# A nanobody against a DUF523 domain, swap by swap

The target is a bacterial DUF523 domain-containing protein.

Target sequence: MMVLISACLLGIRCRYDNKILKLEPSQKKIINNLIKHEVLIPVCPEQLGGLPTPRSPAKIIKNKVMNEQGIDVTQNFKNGAVQIVKLAKIFKIKTVYLKNSSPSCGKSGITTKNLRKLPVKIYHI

Starting nanobody, numbered sequentially: QVQLQESGGGLVQAGGSLRLSCAASGSTTGVLFMTWYRQAPGKQREWVATMDIDGDTYYASSVEGRFTLSRDNAKNTVYLQMNSLKPEDTAVYYCNLDLLNGDYWGQGTQVTVSS

Computed backbone of the complex, before any changes:
């Protein structure tokens, strides 16, 4: 089964600070099981939306995404979410694993919002 | 600036049909998704159906096979054809239009399905 996963959960350097994410033991267990049993498609919605690594960190403020330099990056986040939806369609994805606590992949993130418009199951880890 | 107007709601007996319309005014350039949601009293808003930028359609399992999305580009209108209606389909139905530059909602239209 093909599964989309936040690339940073696999140790890919795509975080805003260009650091490798340090996983909790519960996250490691889930990811190791996925690697063993599934075909993983790693994605970073912020990079797919045209943002570099590293980049200024961003927050969702009302209906916009603003970085710490005061730049509106909402369209980058929305474009990235659209690319994730396109990948889910191409590969007939039914399950997605997203990094929690992120303006793109978190429970309130822009990518999560768009994936909730599809018949996919979303896990935040 | 985009404004959405839903219509076509009403009272119908179980097994009946309704067609909801969502008419958009203003520029709809850059539409990412056209989505129907519904909300029954005392419940959270529930996703019903989506049409994506490529025109592909997706449905919640509770309505798949009974509801059909379609679009009339000349009228700038999206339709939700609802067949084989059940009392559990009773809700206010909301149209949502997601664009790169904004996220727009209609006021909702009431659908009531009596047994």
């Amino acid at each position: 089964m093909m599964v989309l996963i936040s690339a940073c959960l696999l140790g890919i350097r795509c975080r805003y600070d260009n650091k490798i994410l340090k996983l909790e033991p519960s996250q490691k267990k889930i990811i190791n099981n996925l690697i063993k049993h599934e075909v993983l498609i790693p994605v970073c919605p912020e990079q797919l939306g045209g943002l570099p690594t590293p980049r200024s960190p961003a927050k969702i403020i009302k209906n916009k995404v603003m970085n710490e330099q005061g730049i509106d990056v909402t369209q980058n986040f929305k474009n990235g979410a659209v690319q994730i939806v396109k990948l889910a369609k191409i590969f007939k994805i039914k399950t997605v694993y997203l990094k929690n606590s992120s303006p793109s992949c978190g429970k309130s993130g822009i990518t999560t919002k768009n994936l909730r418009k599809l018949p996919v199951k979303i896990y935040h880890i | 600036q985009v404004q959405l107007q839903e219509s076509g709601g009403g009272l119908v007996q179980a097994g009946g049909s309704l067609r909801l319309s969502c008419a958009a005014s203003g520029s709809t350039t850059g539409v990412l998704f056209m989505t129907w949601y519904r909300q029954a009293p005392g419940k959270q808003r529930e996703w019903v159906a989506t049409m994506d930028i490529d025109g592909d359609t997706y449905y919640a399992s509770s309505v798949e096979g009974r509801f059909t999305l379609s679009r009339d580009n000349a009228k700038n209108t999206v339709y939700l054809q609802m067949n084989s209606l059940k009392p559990e389909d009773t809700a206010v139905y909301y149209c949502n239009l997601d664009l790169l530059n904004g996220d727009y909602w209609g006021q909702g239209t009431q659908v009531t399905v009596s047994s």

All structures and binding changes here come from computation, not measurement.

## CDR1 and CDR2 near the target's K117

Q: I'm deciding whether to order F33R. Is it predicted to bind better or worse than the starting design?

A: Much worse. The binder's F33 rests against the target's V85, N114 and K117, and the mutant cannot be placed reliably. Arginine probably brings unwelcome positive charge to a partly greasy spot beside a lysine.

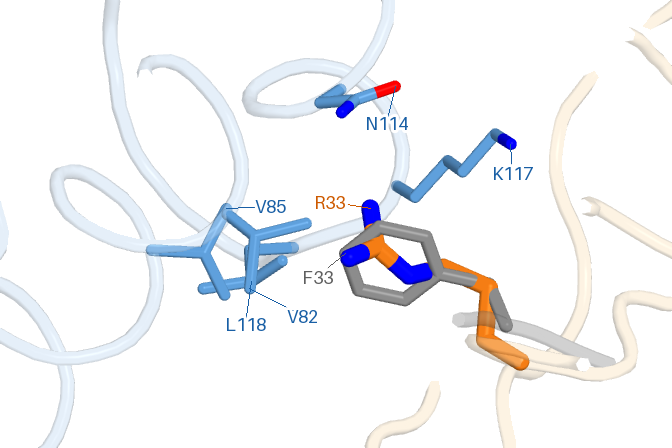
F33R overlaid on the earlier pose near target V85, N114 and K117, with the old side chain gray, the new one orange and target residues blue. Here and below, any dashes link polar atoms that lie close in one sampled model; the text follows the consensus of the predictions, so the two can differ.

Q: Does T50N give better predicted affinity?

A: No, far poorer. T50 touches the target's K117 and hydrogen-bonds to its backbone. Asparagine can also donate hydrogen bonds, but the mutant's pose is uncertain, so threonine's compact shape may matter.

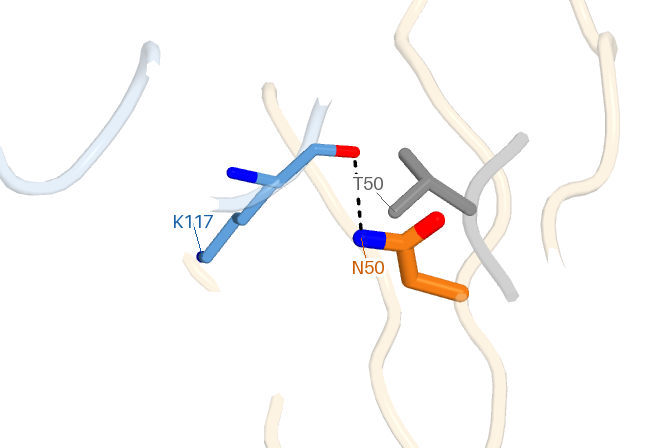
T50N beside target K117.

## CDR3 and the CDR2 lysine contacts

Q: In which direction does L100V+D103P push predicted binding?

A: Sharply downward. L100 only grazes the target's Q75, K78 and N79, while D103 forms a salt bridge with K113. Proline removes that charge and constrains the loop, but with two swaps and no dependable pose, the cause is unclear.

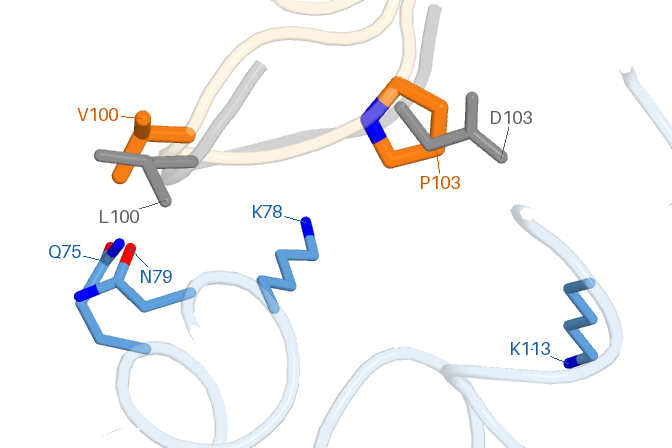
L100V+D103P with target Q75, K78, N79 and K113.

Q: Before I order N96D+L100H, is it expected to bind better or worse?

A: Worse. N96 brushes the target's K117, and L100 is similarly peripheral. An acid near lysine sounds attractive, yet no convincing complex emerges, and these faint contacts don't explain why.

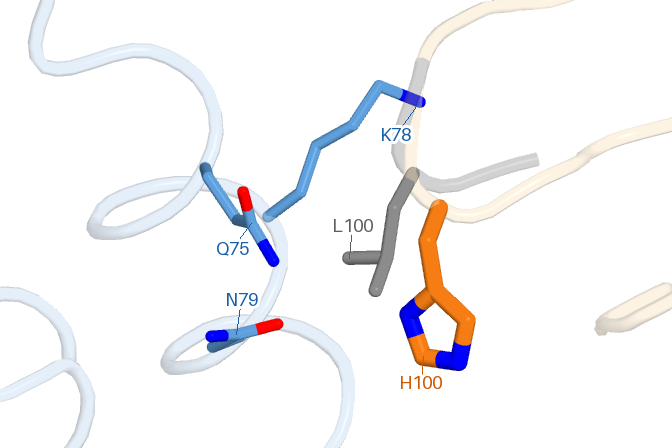
L100H near target Q75, K78 and N79.

Q: Does D54N improve modelled affinity?

A: No, it falls a long way. D54 in CDR2 makes a salt bridge to the target's K89. Asparagine keeps the size but drops the charge, and the pose becomes unreliable, suggesting that the charge matters.

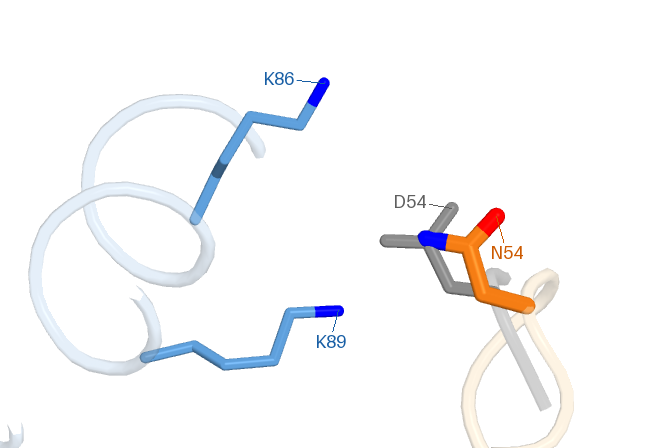
D54N overlaid on the earlier pose, with target K86 and K89.

Q: Which way does L99K+D103I move computed binding?

A: Steeply down, with no clear placement. L99 hydrogen-bonds through its backbone to the target's K78, and D103 pairs with K113. Adding a lysine while removing an acid plausibly sits badly with this positive surface.

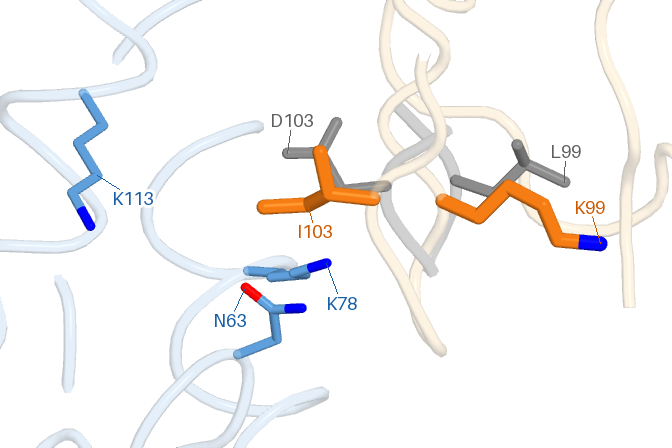
L99K+D103I with target N63, K78 and K113.

Q: If I order Y58E, should I expect better or worse binding?

A: Far worse, by prediction. Y58 in CDR2 lies against the target's K89 and P119. Glutamate could in principle pair with the lysine, but the mutant finds no trustworthy pose. The ring's broad surface seems more useful here than another charge.

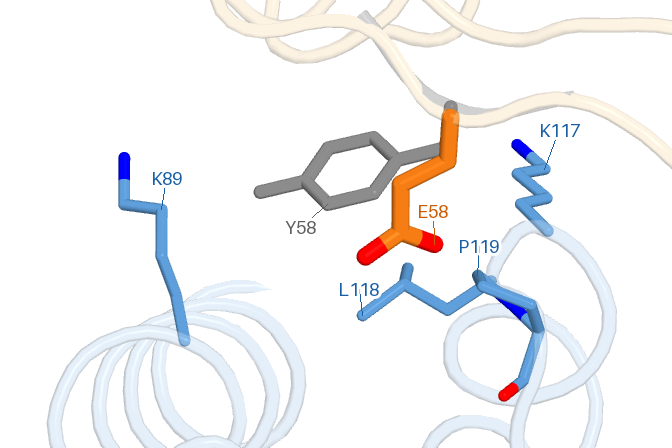
Y58E overlaid on the earlier pose, with target K89, K117, L118 and P119.

Q: Does D103Q raise predicted affinity?

A: No, it lowers it and leaves the pose in doubt. Neutral glutamine cannot keep the salt bridge to the target's K113. This single swap suggests that losing D103 also contributed in both earlier pairs that replaced it.

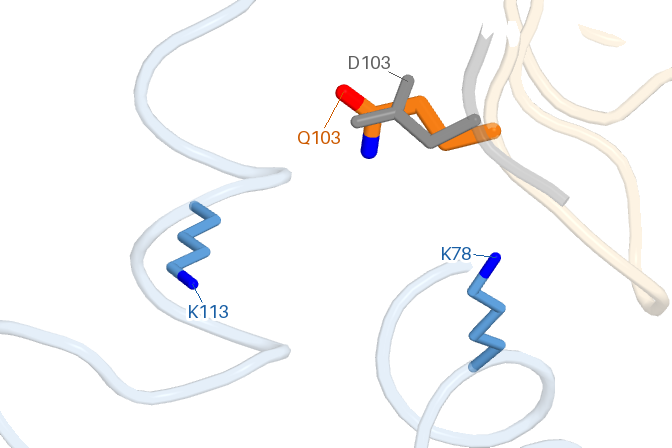
D103Q with target K78 and K113.

Q: Where does Y58D+L100I take modelled binding?

A: Far downward, without a reliable pose. Y58's ring again leaves the target's K89 and P119, while the lightly engaged L100 changes shape. The resemblance to Y58E points to the lost ring, though L100I may contribute.

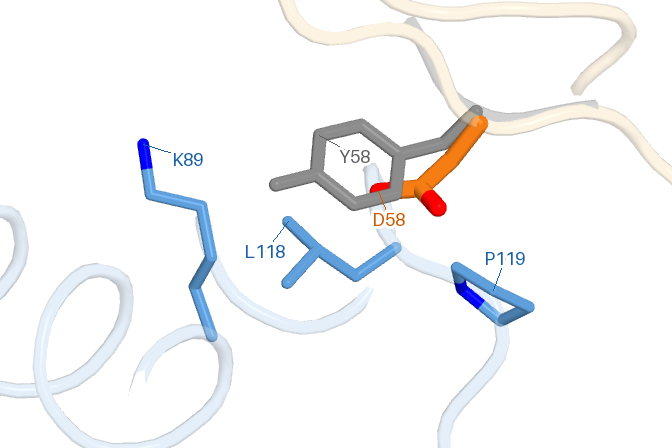
Y58D overlaid on the earlier pose, with target K89, L118 and P119.

## CDR1 and CDR3 together

Q: I'm considering G30N+L99S. Is its predicted binding better or worse?

A: Better, and this mutant replaces the starting design as the current lead. Position 30 has no consistent target contact before or after, and S99 keeps the backbone hydrogen bond to the target's K78. The contacts don't explain the gain, and neither swap can be credited alone.

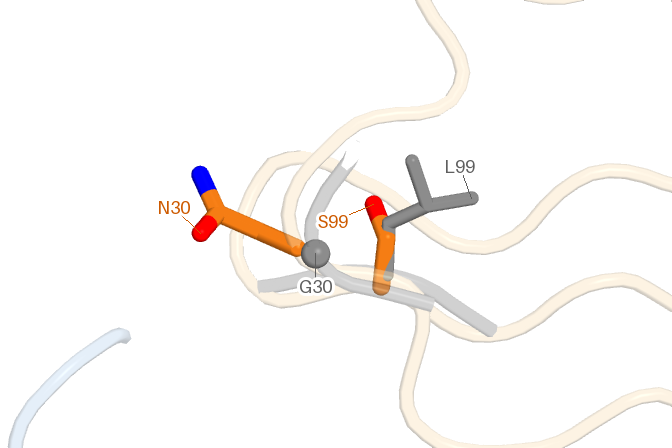
G30N+L99S, with no target residue close enough to draw.

## Along the target helix from V82 to K89

Q: Does I53F give better computed affinity than the current lead?

A: Yes, much better, so it is carried forward. I53 in CDR2 has no lasting contact, whereas F53 settles against the target's V82, V85 and K86. The binder's L32 also gains contact with K78. The longer, flat side chain probably covers hydrophobic helix surface that isoleucine cannot reach.

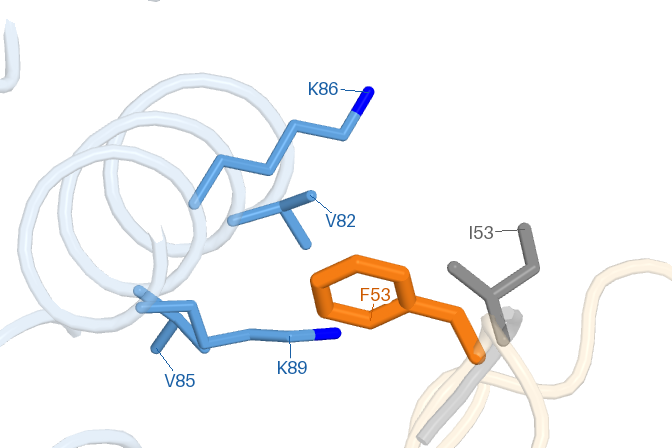
I53F with target V82, V85, K86 and K89.

Q: In which direction does D54S shift predicted binding?

A: Downward. The salt bridge to the target's K89 dwindles to a glancing touch from serine. As with D54N, a neutral polar group appears to be a poor substitute for the acid.

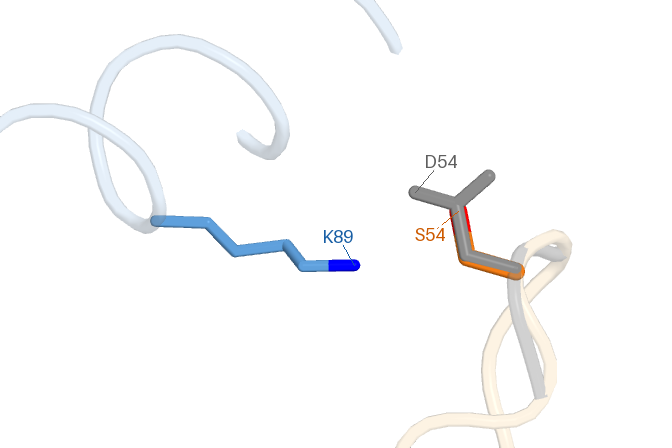
D54S beside target K89.

Q: Suppose I order V31L+F53I. Is it modelled to bind better or worse than the current lead?

A: Much worse. Position 31 makes no regular target contact with either side chain, and restoring I53 gives up the contacts with the target's V82, V85 and K86. Since I53F helped by itself, its reversal is the likely cause.

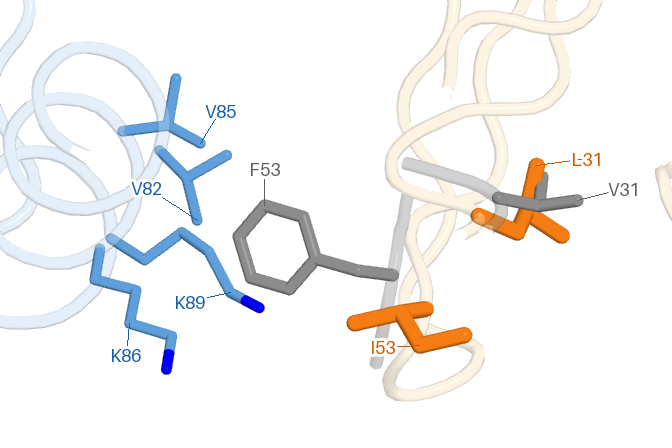
V31L+F53I with target V82, V85, K86 and K89.

Q: Does T50L+D54W improve expected affinity?

A: No, it is far poorer, and the placement is uncertain. Leucine lacks the hydroxyl of T50, which hydrogen-bonds to the target's K117 backbone, and bulky tryptophan cannot form D54's salt bridge to K89. Both positions have resisted single swaps, so both may contribute.

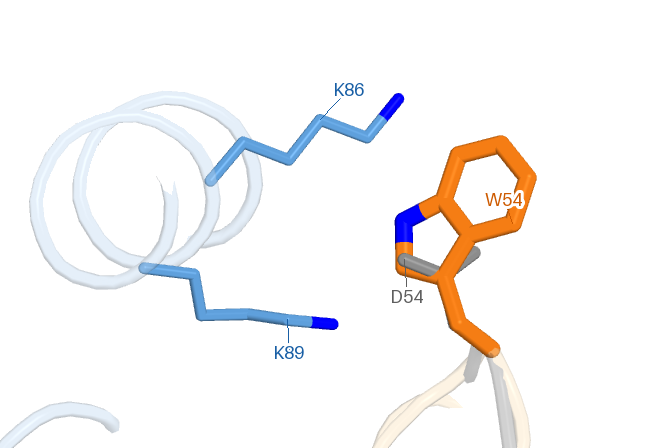
D54W overlaid on the earlier pose, with target K86 and K89.

## The aromatic positions

Q: Which way does F33T+F53Y push computed binding?

A: Strongly downward. T33 touches and hydrogen-bonds to the target's K117 but loses V85 and N114. Y53 keeps V82 and hydrogen-bonds to K86 but also loses V85. The new polar contacts apparently fail to repay the lost hydrophobic cover, though the two effects can't be separated.

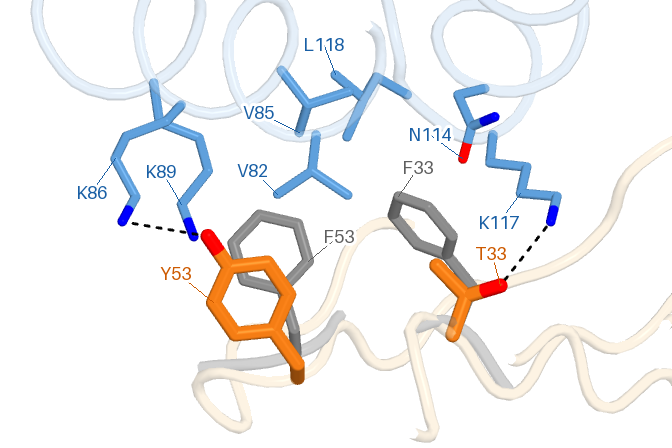
F33T+F53Y with target V82, V85, K86, N114 and K117.

Q: I'm weighing an order for Y58W. Is it predicted to bind better or worse than the current lead?

A: Better, so the swap is kept. W58 retains tyrosine's contacts with the target's K89 and P119 and adds L118. The larger ring seems to span more of the gap between helix and loop, consistent with the poor showing of acids here.

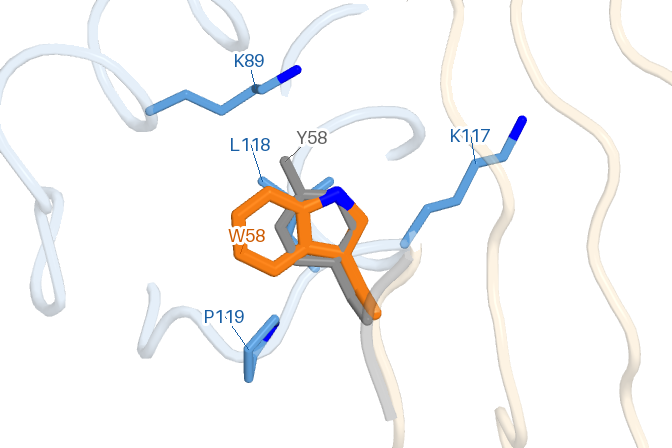
Y58W with target K89, K117, L118 and P119.

## What this target wants

The best design overall carries G30N+I53F+Y58W+L99S. It has a confidently modelled interface and is predicted to bind far better than the start.

Final nanobody: QVQLQESGGGLVQAGGSLRLSCAASGSTTNVLFMTWYRQAPGKQREWVATMDFDGDTWYASSVEGRFTLSRDNAKNTVYLQMNSLKPEDTAVYYCNLDSLNGDYWGQGTQVTVSS

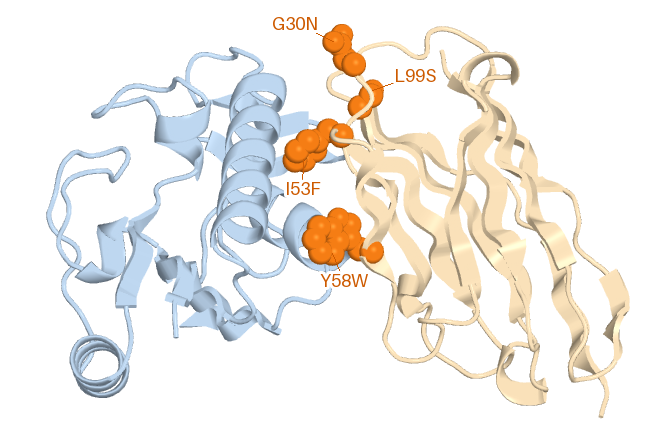
The final complex, with the target pale blue, the binder pale orange and side chains that differ from the start as orange spheres.

The predictions favor aromatic rings over the target's hydrophobic patches: F33 and F53 around V85, and W58 across K89, L118 and P119. The binder's L32 and framework W47 add contact at K78 and V82 and at K117 to P119 respectively, though neither is varied here. Compact, hydroxyl-bearing T50 suits the target's K117 backbone.

Around those rings, the predictions favor acids facing lysines. The binder's D52, D54 and D56 gather at K89, D98 bridges K78 and K117, and D103 meets K113. Only D54 and D103 are tested, and every mutant replacing either fares worse. Position 99 binds K78 through its backbone, and S99 is favored together with N30.

The computed results argue against neutralizing those acids, adding positive charge, or trading the rings for charged or smaller side chains. Even on this lysine-rich surface, an acid at position 58 is predicted to do much worse than a ring.